The binder, a nanobody, covered a mostly helical surface of a PIN domain-containing protein from a Candidatus Woesearchaeota archaeon, where aromatic and aliphatic side chains lay among charged ones. All structures and outcomes below are model predictions, untested by experiment.

Target sequence: MYFFDTYALFELIKGNRQYDKYKGYALKVCVLNIAELYWGLIKDVGMEESDKWLQKYKFEIITIDYNLILSAVKFRYEHKKQDISLTDSIGYLLAKKYGLKFLTGDKEFENFPNVEFVK

Starting nanobody, numbered sequentially along the chain: QVQLVESGGGLVQPGGSLRLSCVASGFTDSNAWMNWFRQAPGKEREFVAGVTGSDSTTYYADSVKGRFTVSRDDAKNTVYLQMNSLKPEDTGVYYCKRIESYGKPGLWGQGTQVTVSS

Backbone model:
Amino acid sequence: MYFFDTYALFELIKGNRQYDKYKGYALKVCVLNIAELYWGLIKDVGMEESDKWLQKYKFEIITIDYNLILSAVKFRYEHKKQDISLTDSIGYLLAKKYGLKFLTGDKEFENFPNVEFVK
Amino acid sequence: QVQLVESGGGLVQPGGSLRLSCVASGFTDSNAWMNWFRQAPGKEREFVAGVTGSDSTTYYADSVKGRFTVSRDDAKNTVYLQMNSLKPEDTGVYYCKRIESYGKPGLWGQGTQVTVSS
Repeated sequence: MYFFDTYALFELIKGNRQYDKYKGYALKVCVLNIAELYWGLIKDVGMEESDKWLQKYKFEIITIDYNLILSAVKFRYEHKKQDISLTDSIGYLLAKKYGLKFLTGDKEFENFPNVEFVK
Repeated sequence: QVQLVESGGGLVQPGGSLRLSCVASGFTDSNAWMNWFRQAPGKEREFVAGVTGSDSTTYYADSVKGRFTVSRDDAKNTVYLQMNSLKPEDTGVYYCKRIESYGKPGLWGQGTQVTVSS
């Protein structure tokens, strides 16, 4: 099972064939991934069409607790030279907490443990 | 390097039809997410219509639905915009845009002029 980072969500929606095998999995994400996806969709197709696109997909939203946020900030600080975003730090740690693989095409994660790297 | 070239624009009377083409070059066939935008003089670019990648879902701005149709020919790396029942307000430069990976800027074509006048 996979946690989909924003990169993975966008590539799946875009029709990247490297993501075809992941179309059968539940879209496990956090609310910040939804926020980033919506921002990107608004840029690409405008606000009205973006609303329709978001309603098209069923997301399984994993909640973020206080302690996870603190851990994500520490993780991000420890890796600050790699310029890892807070959203990706949260997603990576959520994946670890719930026994999911972190699905991403972001190069900064290619060699991290528990990562399914797909470009 | 991917490049996009639009063609098929021209001068047409109200009620007429045009078919625009957007040909992608510089890589093998991929089911790219492709959008059409247009820009009238003095106005900002606006979304017109598009088609997603692998499932080829089409979608349209309200102003063109029922009149315009997007299609694709993956063998030719081409996306089409069939424009029927054209109106003067459809006048503008039509651009195709390829949606890139998250975090990368999109790719635009050079545009093709469509003029609808009586």

Each step mutated the incumbent, the best design so far, and was compared with it.

## Step 1: T57Y+K97Y

T57Y+K97Y was inferior by the score. In the binder, CDR2's T57 had made no steady contact, while CDR3's K97 had formed a salt bridge with target D44. The variant could not be placed reliably. Losing the charge pair may have hurt, but either tyrosine could have been responsible.

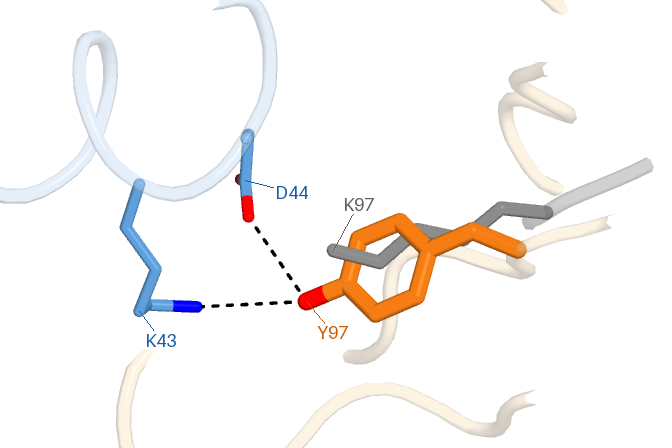
K97Y near target K43 and D44, with the old side chain gray, the new one orange and the target's residues blue. Only one of the repeated predictions is pictured each time, with dashes for its possible hydrogen bonds; the text follows the consensus of the predictions, so the two can differ.

## Step 2: W33E

With W33E, predicted affinity decreased. The CDR1 tryptophan had rested against target I13, K14 and W53, and the variant had no dependable binding orientation. A charged glutamate probably could not replace a broad ring on this largely nonpolar patch.

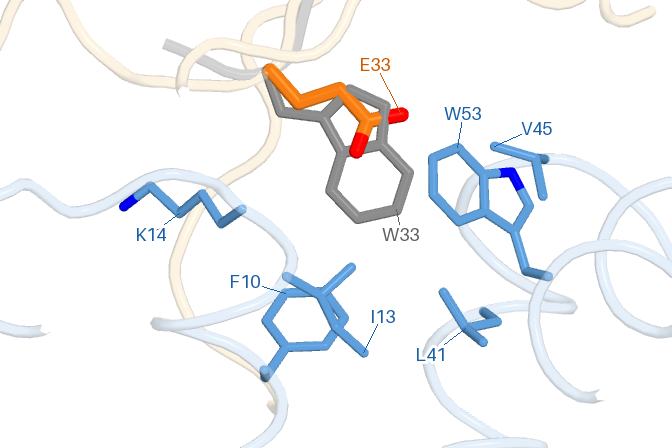
W33E, laid onto the earlier design's pose, with target F10, I13, K14, L41, V45 and W53.

## Step 3: S101T

S101T left the score essentially unchanged. The CDR3 serine had only grazed target Y7, E11 and K14. Threonine, larger by a methyl group, packed against Y7 without evident benefit.

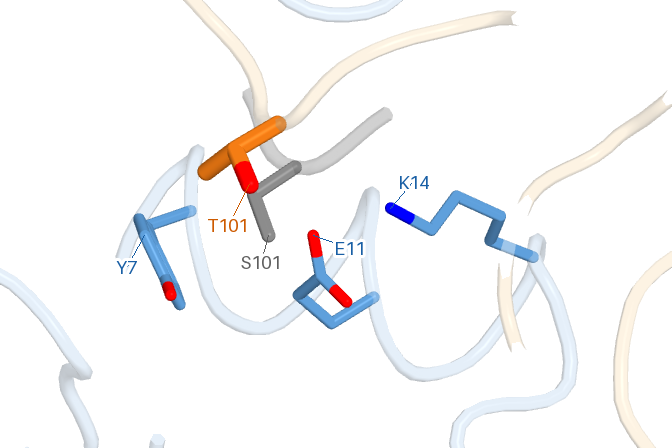
S101T beside target Y7, E11 and K14.

## Step 4: N31R

The calculation was indifferent to N31R. The CDR1 asparagine had brushed target K14, G15 and R17. Arginine brought a positive charge near R17, but at this peripheral site water may have screened the repulsion.

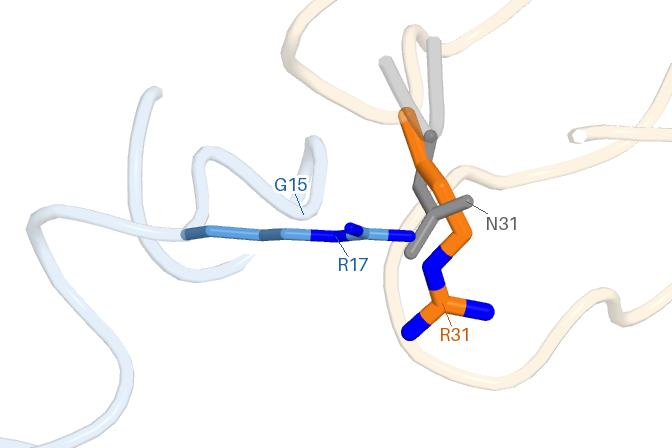
N31R near target G15 and R17.

## Step 5: I99W

Predicted affinity held steady with I99W. The CDR3 isoleucine had lain against target D44, and tryptophan reached F10 as well. Binder T52 also gained contact with target K14, and binder S54 with target R17. The extra contacts did not make a better design, so isoleucine stayed.

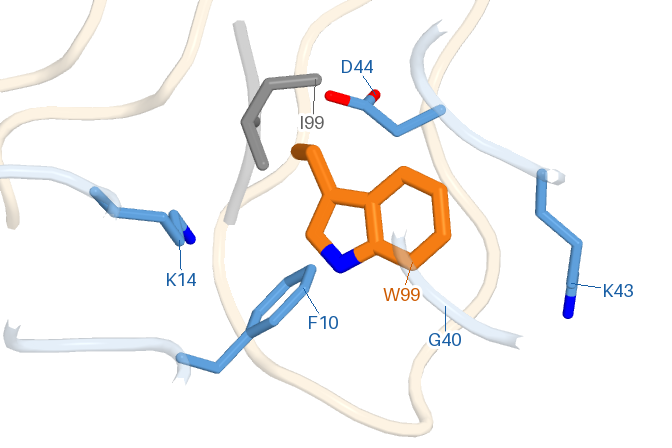
I99W with target F10, K14, G40, K43 and D44.

## Step 6: S101L+Y102E

S101L+Y102E was disfavored by the calculation. CDR3's Y102 had packed against target T6, Y7 and F10, whereas S101 had made only glancing contact. The modelled complex became uncertain. Trading the ring for a charge was a plausible cause, though leucine's part could not be separated.

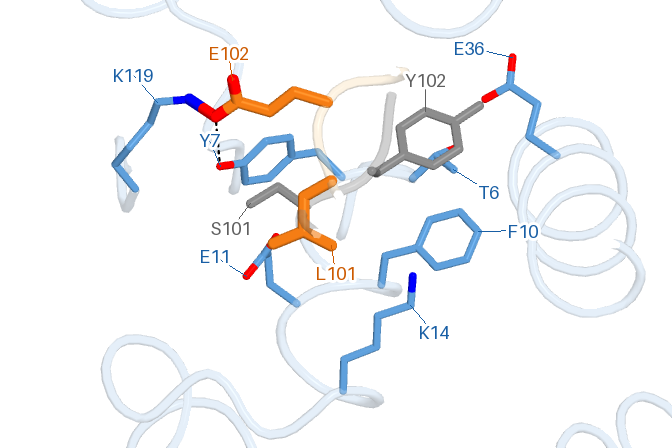
S101L+Y102E with target T6, Y7, F10, E11, K14, E36 and K119.

## Step 7: T52E

T52E lowered predicted affinity. The CDR2 threonine had sat against target W53, and no reliable arrangement emerged with glutamate. A longer, charged side chain was probably hard to accommodate beside that ring.

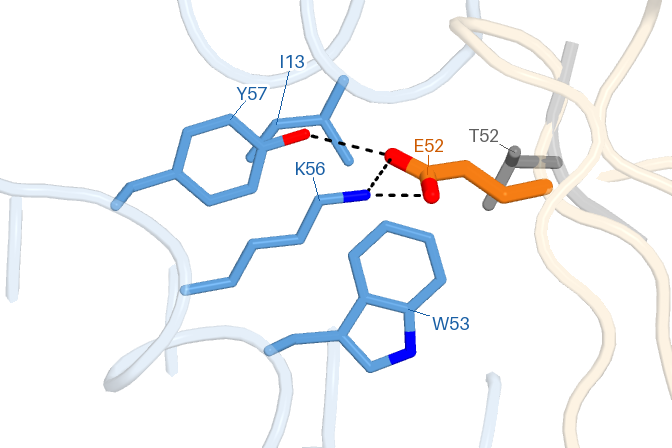
T52E near the target's I13, W53, K56 and Y57.

## Step 8: S54K

S54K scored about level with the incumbent. The CDR2 serine had touched target G15. Lysine formed a salt bridge with target D20, and binder Y102 gained a backbone hydrogen bond to target E11. Exposed salt bridges often give little net benefit, because both charges are already well solvated.

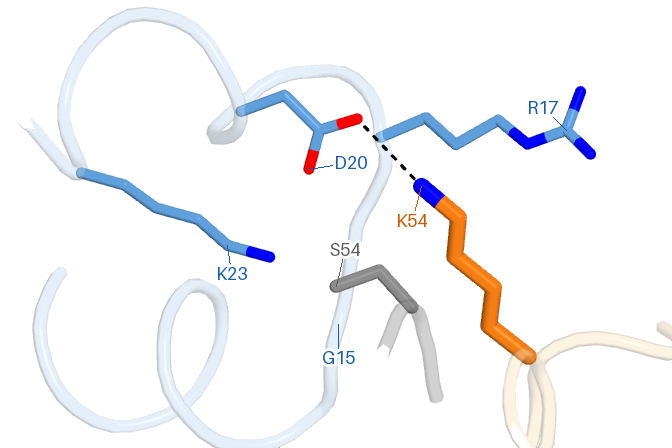
S54K with target G15, R17, D20 and K23.

## Step 9: W33Y

W33Y proved inferior by the score. Tyrosine kept an aromatic ring at the position facing target I13, K14 and W53, yet the binder could not be positioned with confidence. Together with W33E, this suggested that the patch needed tryptophan's size and shape.

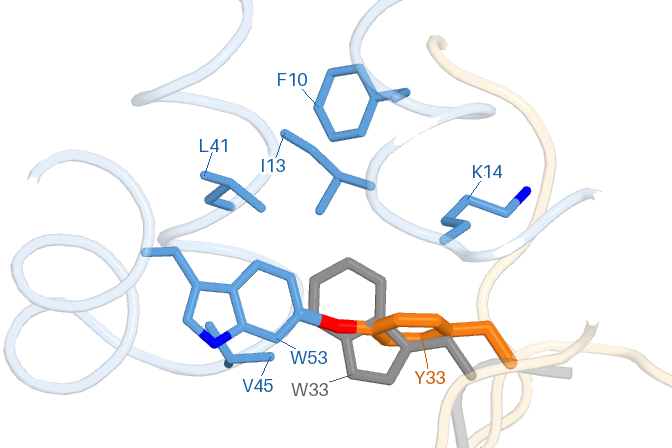
W33Y with target F10, I13, K14, L41, V45 and W53.

## Step 10: Y102W

With Y102W, predicted affinity increased, and the variant became the incumbent. Tryptophan kept tyrosine's packing against target T6, Y7 and F10 and extended it to E36, while binder S54 gained contact with target R17. The larger ring probably filled this site between helices more completely.

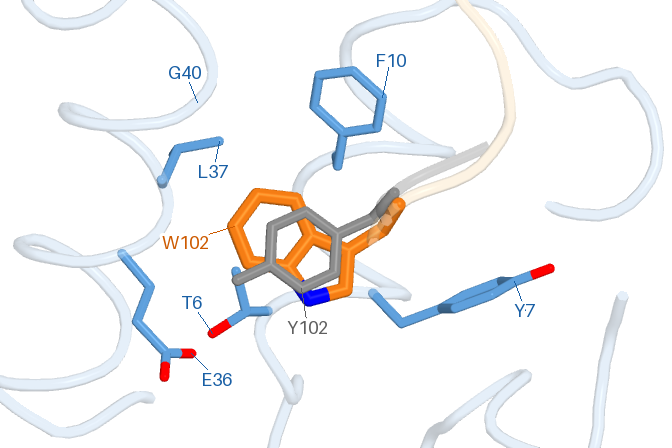
Y102W against target T6, Y7, F10, E36, L37 and G40.

## Step 11: S30G

S30G made no appreciable difference to the score. Neither serine nor glycine at this CDR1 position touched the target consistently, so there was apparently little to lose or gain.

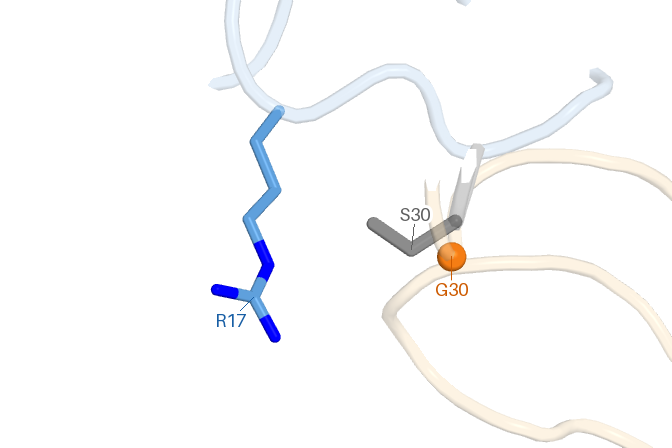
S30G and target R17.

## Step 12: N35Y+E100I

N35Y+E100I was strongly disfavored by the calculation. CDR1's N35 had hydrogen-bonded to the backbone of target D44, and CDR3's E100 had lightly touched target F10 and K14. The variant lacked a trustworthy pose. Tyrosine may have crowded the interface, but neither mutation was tried alone.

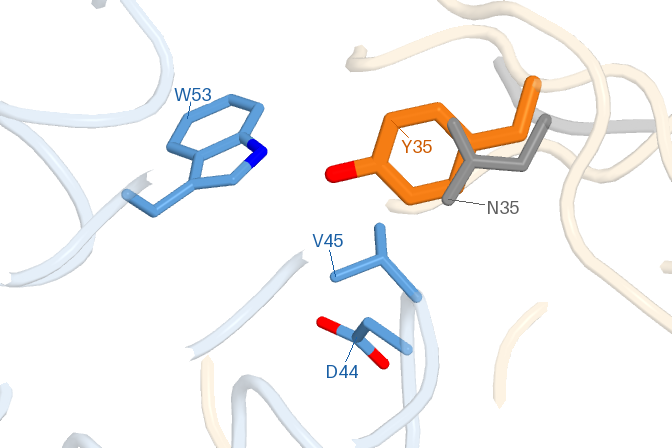
N35Y near target D44, V45 and W53.

## Step 13: Y59S

Y59S was far superior by the score and was carried forward. The CDR2 tyrosine had packed against target V45, E49 and W53, whereas serine hydrogen-bonded to E49. Elsewhere, binder F37 now met target V45, binder T57 met target W53, and binder S54 hydrogen-bonded to target D20.

Binder W33 and N35 lost their hydrogen bonds to the target backbone at K14 and D44, respectively. Such widespread changes suggested that removing the bulky ring let the nanobody settle into a better fit. A residue can touch the target extensively and still be in the way.

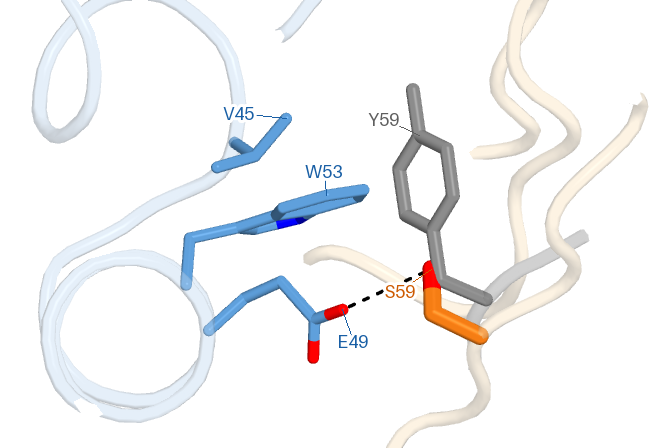
Y59S with target V45, E49 and W53.

## Step 14: S54D

S54D left predicted affinity much as it was. Like serine, aspartate contacted target G15 and R17. It formed a salt bridge with target K23, but replaced the hydrogen bond to D20 with a close approach of like charges. Binder D55 lost its own bridge to K23, and binder F47 left target V45. Gains and losses seemingly cancelled, and serine stayed.

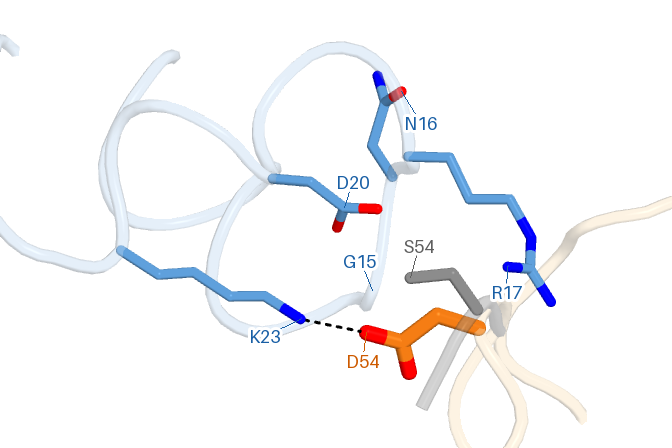
S54D with target G15, N16, R17, D20 and K23.

## Step 15: G53A+S54D

G53A+S54D was favored by the calculation and became the incumbent. In CDR2, alanine kept glycine's backbone hydrogen bond with target K14 and added packing against it, while aspartate behaved as in step 14. Binder W33, T52 and Y60 gained contacts with target F10, K14 and K52, respectively, although binder D55 and K97 lost their salt bridges.

Because S54D alone had been neutral, the gain pointed to G53A, at least alongside D54. Its methyl group may have filled a small gap or steadied the loop.

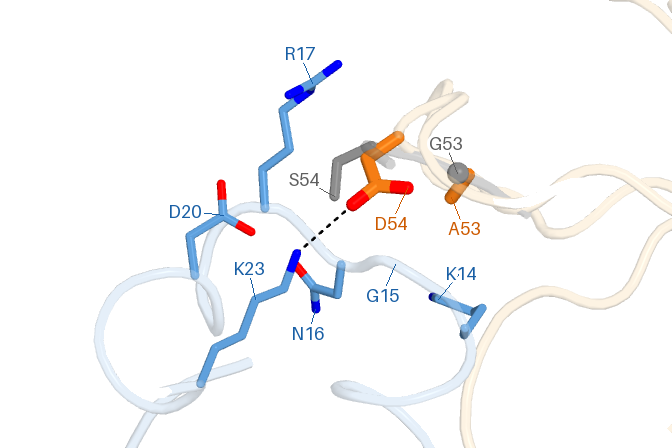
G53A+S54D with target K14, G15, N16, R17, D20 and K23.

## Step 16: D54Q+I99L

Predicted affinity fell with D54Q+I99L. Glutamine stayed in contact with target G15 and R17 but gave up the salt bridge to K23, which binder D55 took over. Leucine kept target D44 but lost F10, and binder W102 lost its backbone hydrogen bond to target E11. Position 54 had tolerated varied side chains, which hinted at poorer CDR3 packing, but the two effects were not separated.

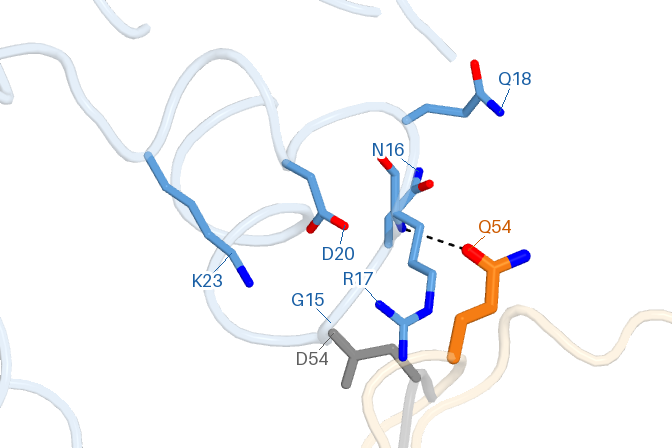
D54Q with target G15, N16, R17, Q18, D20 and K23.

## Step 17: D55G

D55G was neutral by the score. CDR2's D55 had no stable target contact in the incumbent, and glycine made none either, so the side chain appeared dispensable.

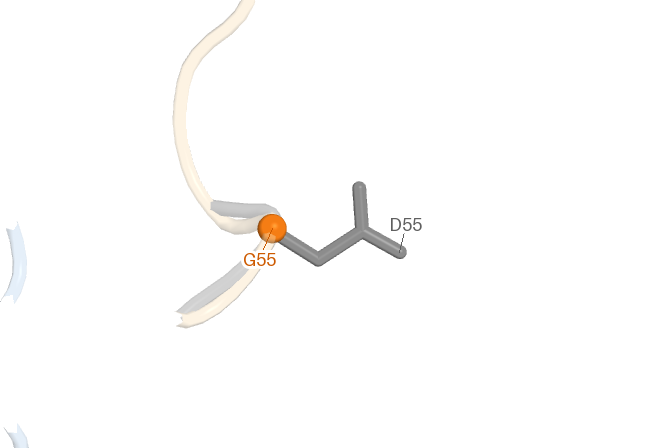
D55G, with no target residue close enough to be drawn.

## What the target wants

The best design came from step 15 and carried G53A+S54D+Y59S+Y102W. It was far superior to the start by the score, with a confidently predicted interface.

Final sequence: QVQLVESGGGLVQPGGSLRLSCVASGFTDSNAWMNWFRQAPGKEREFVAGVTADDSTTSYADSVKGRFTVSRDDAKNTVYLQMNSLKPEDTGVYYCKRIESWGKPGLWGQGTQVTVSS

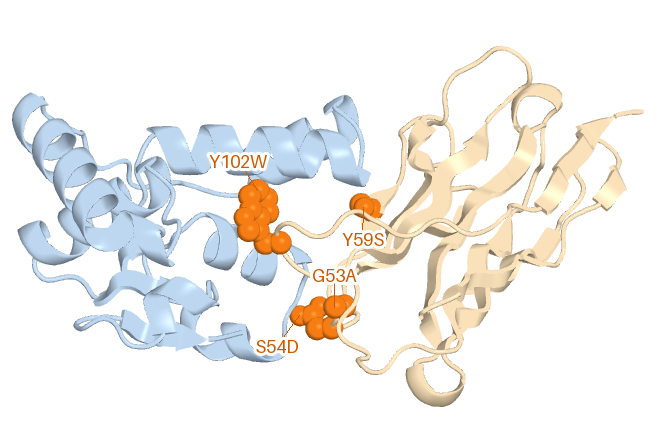
The final complex, with the target pale blue, the binder pale orange and side chains that differ from the start as orange spheres.

The predictions favored a binder anchored by tryptophans at positions 33 and 102. W33 covered target F10, I13, K14, L41, V45 and W53, while W102 lay against target T6, Y7, F10, E36, L37 and G40. Binder I99 added packing against target F10 and D44, and enlarging it brought no advantage.

In CDR2, the calculation preferred compact side chains: threonine at 52 against target W53, alanine at 53 against target K14, and above all serine at 59, hydrogen-bonded to target E49. Binder position 54 accepted serine, lysine or aspartate beside the target's G15 loop, and the single mutations at binder positions 30, 31, 55 and 101 mattered little.

The predictions argued against replacing W33, putting glutamate at 52 or keeping tyrosine at 59. Tyrosine at 35 or 97, glutamate at 102 and leucine at 99 also warrant caution, though each was tried only alongside another mutation. Overall, a close fit appeared to matter more than added salt bridges.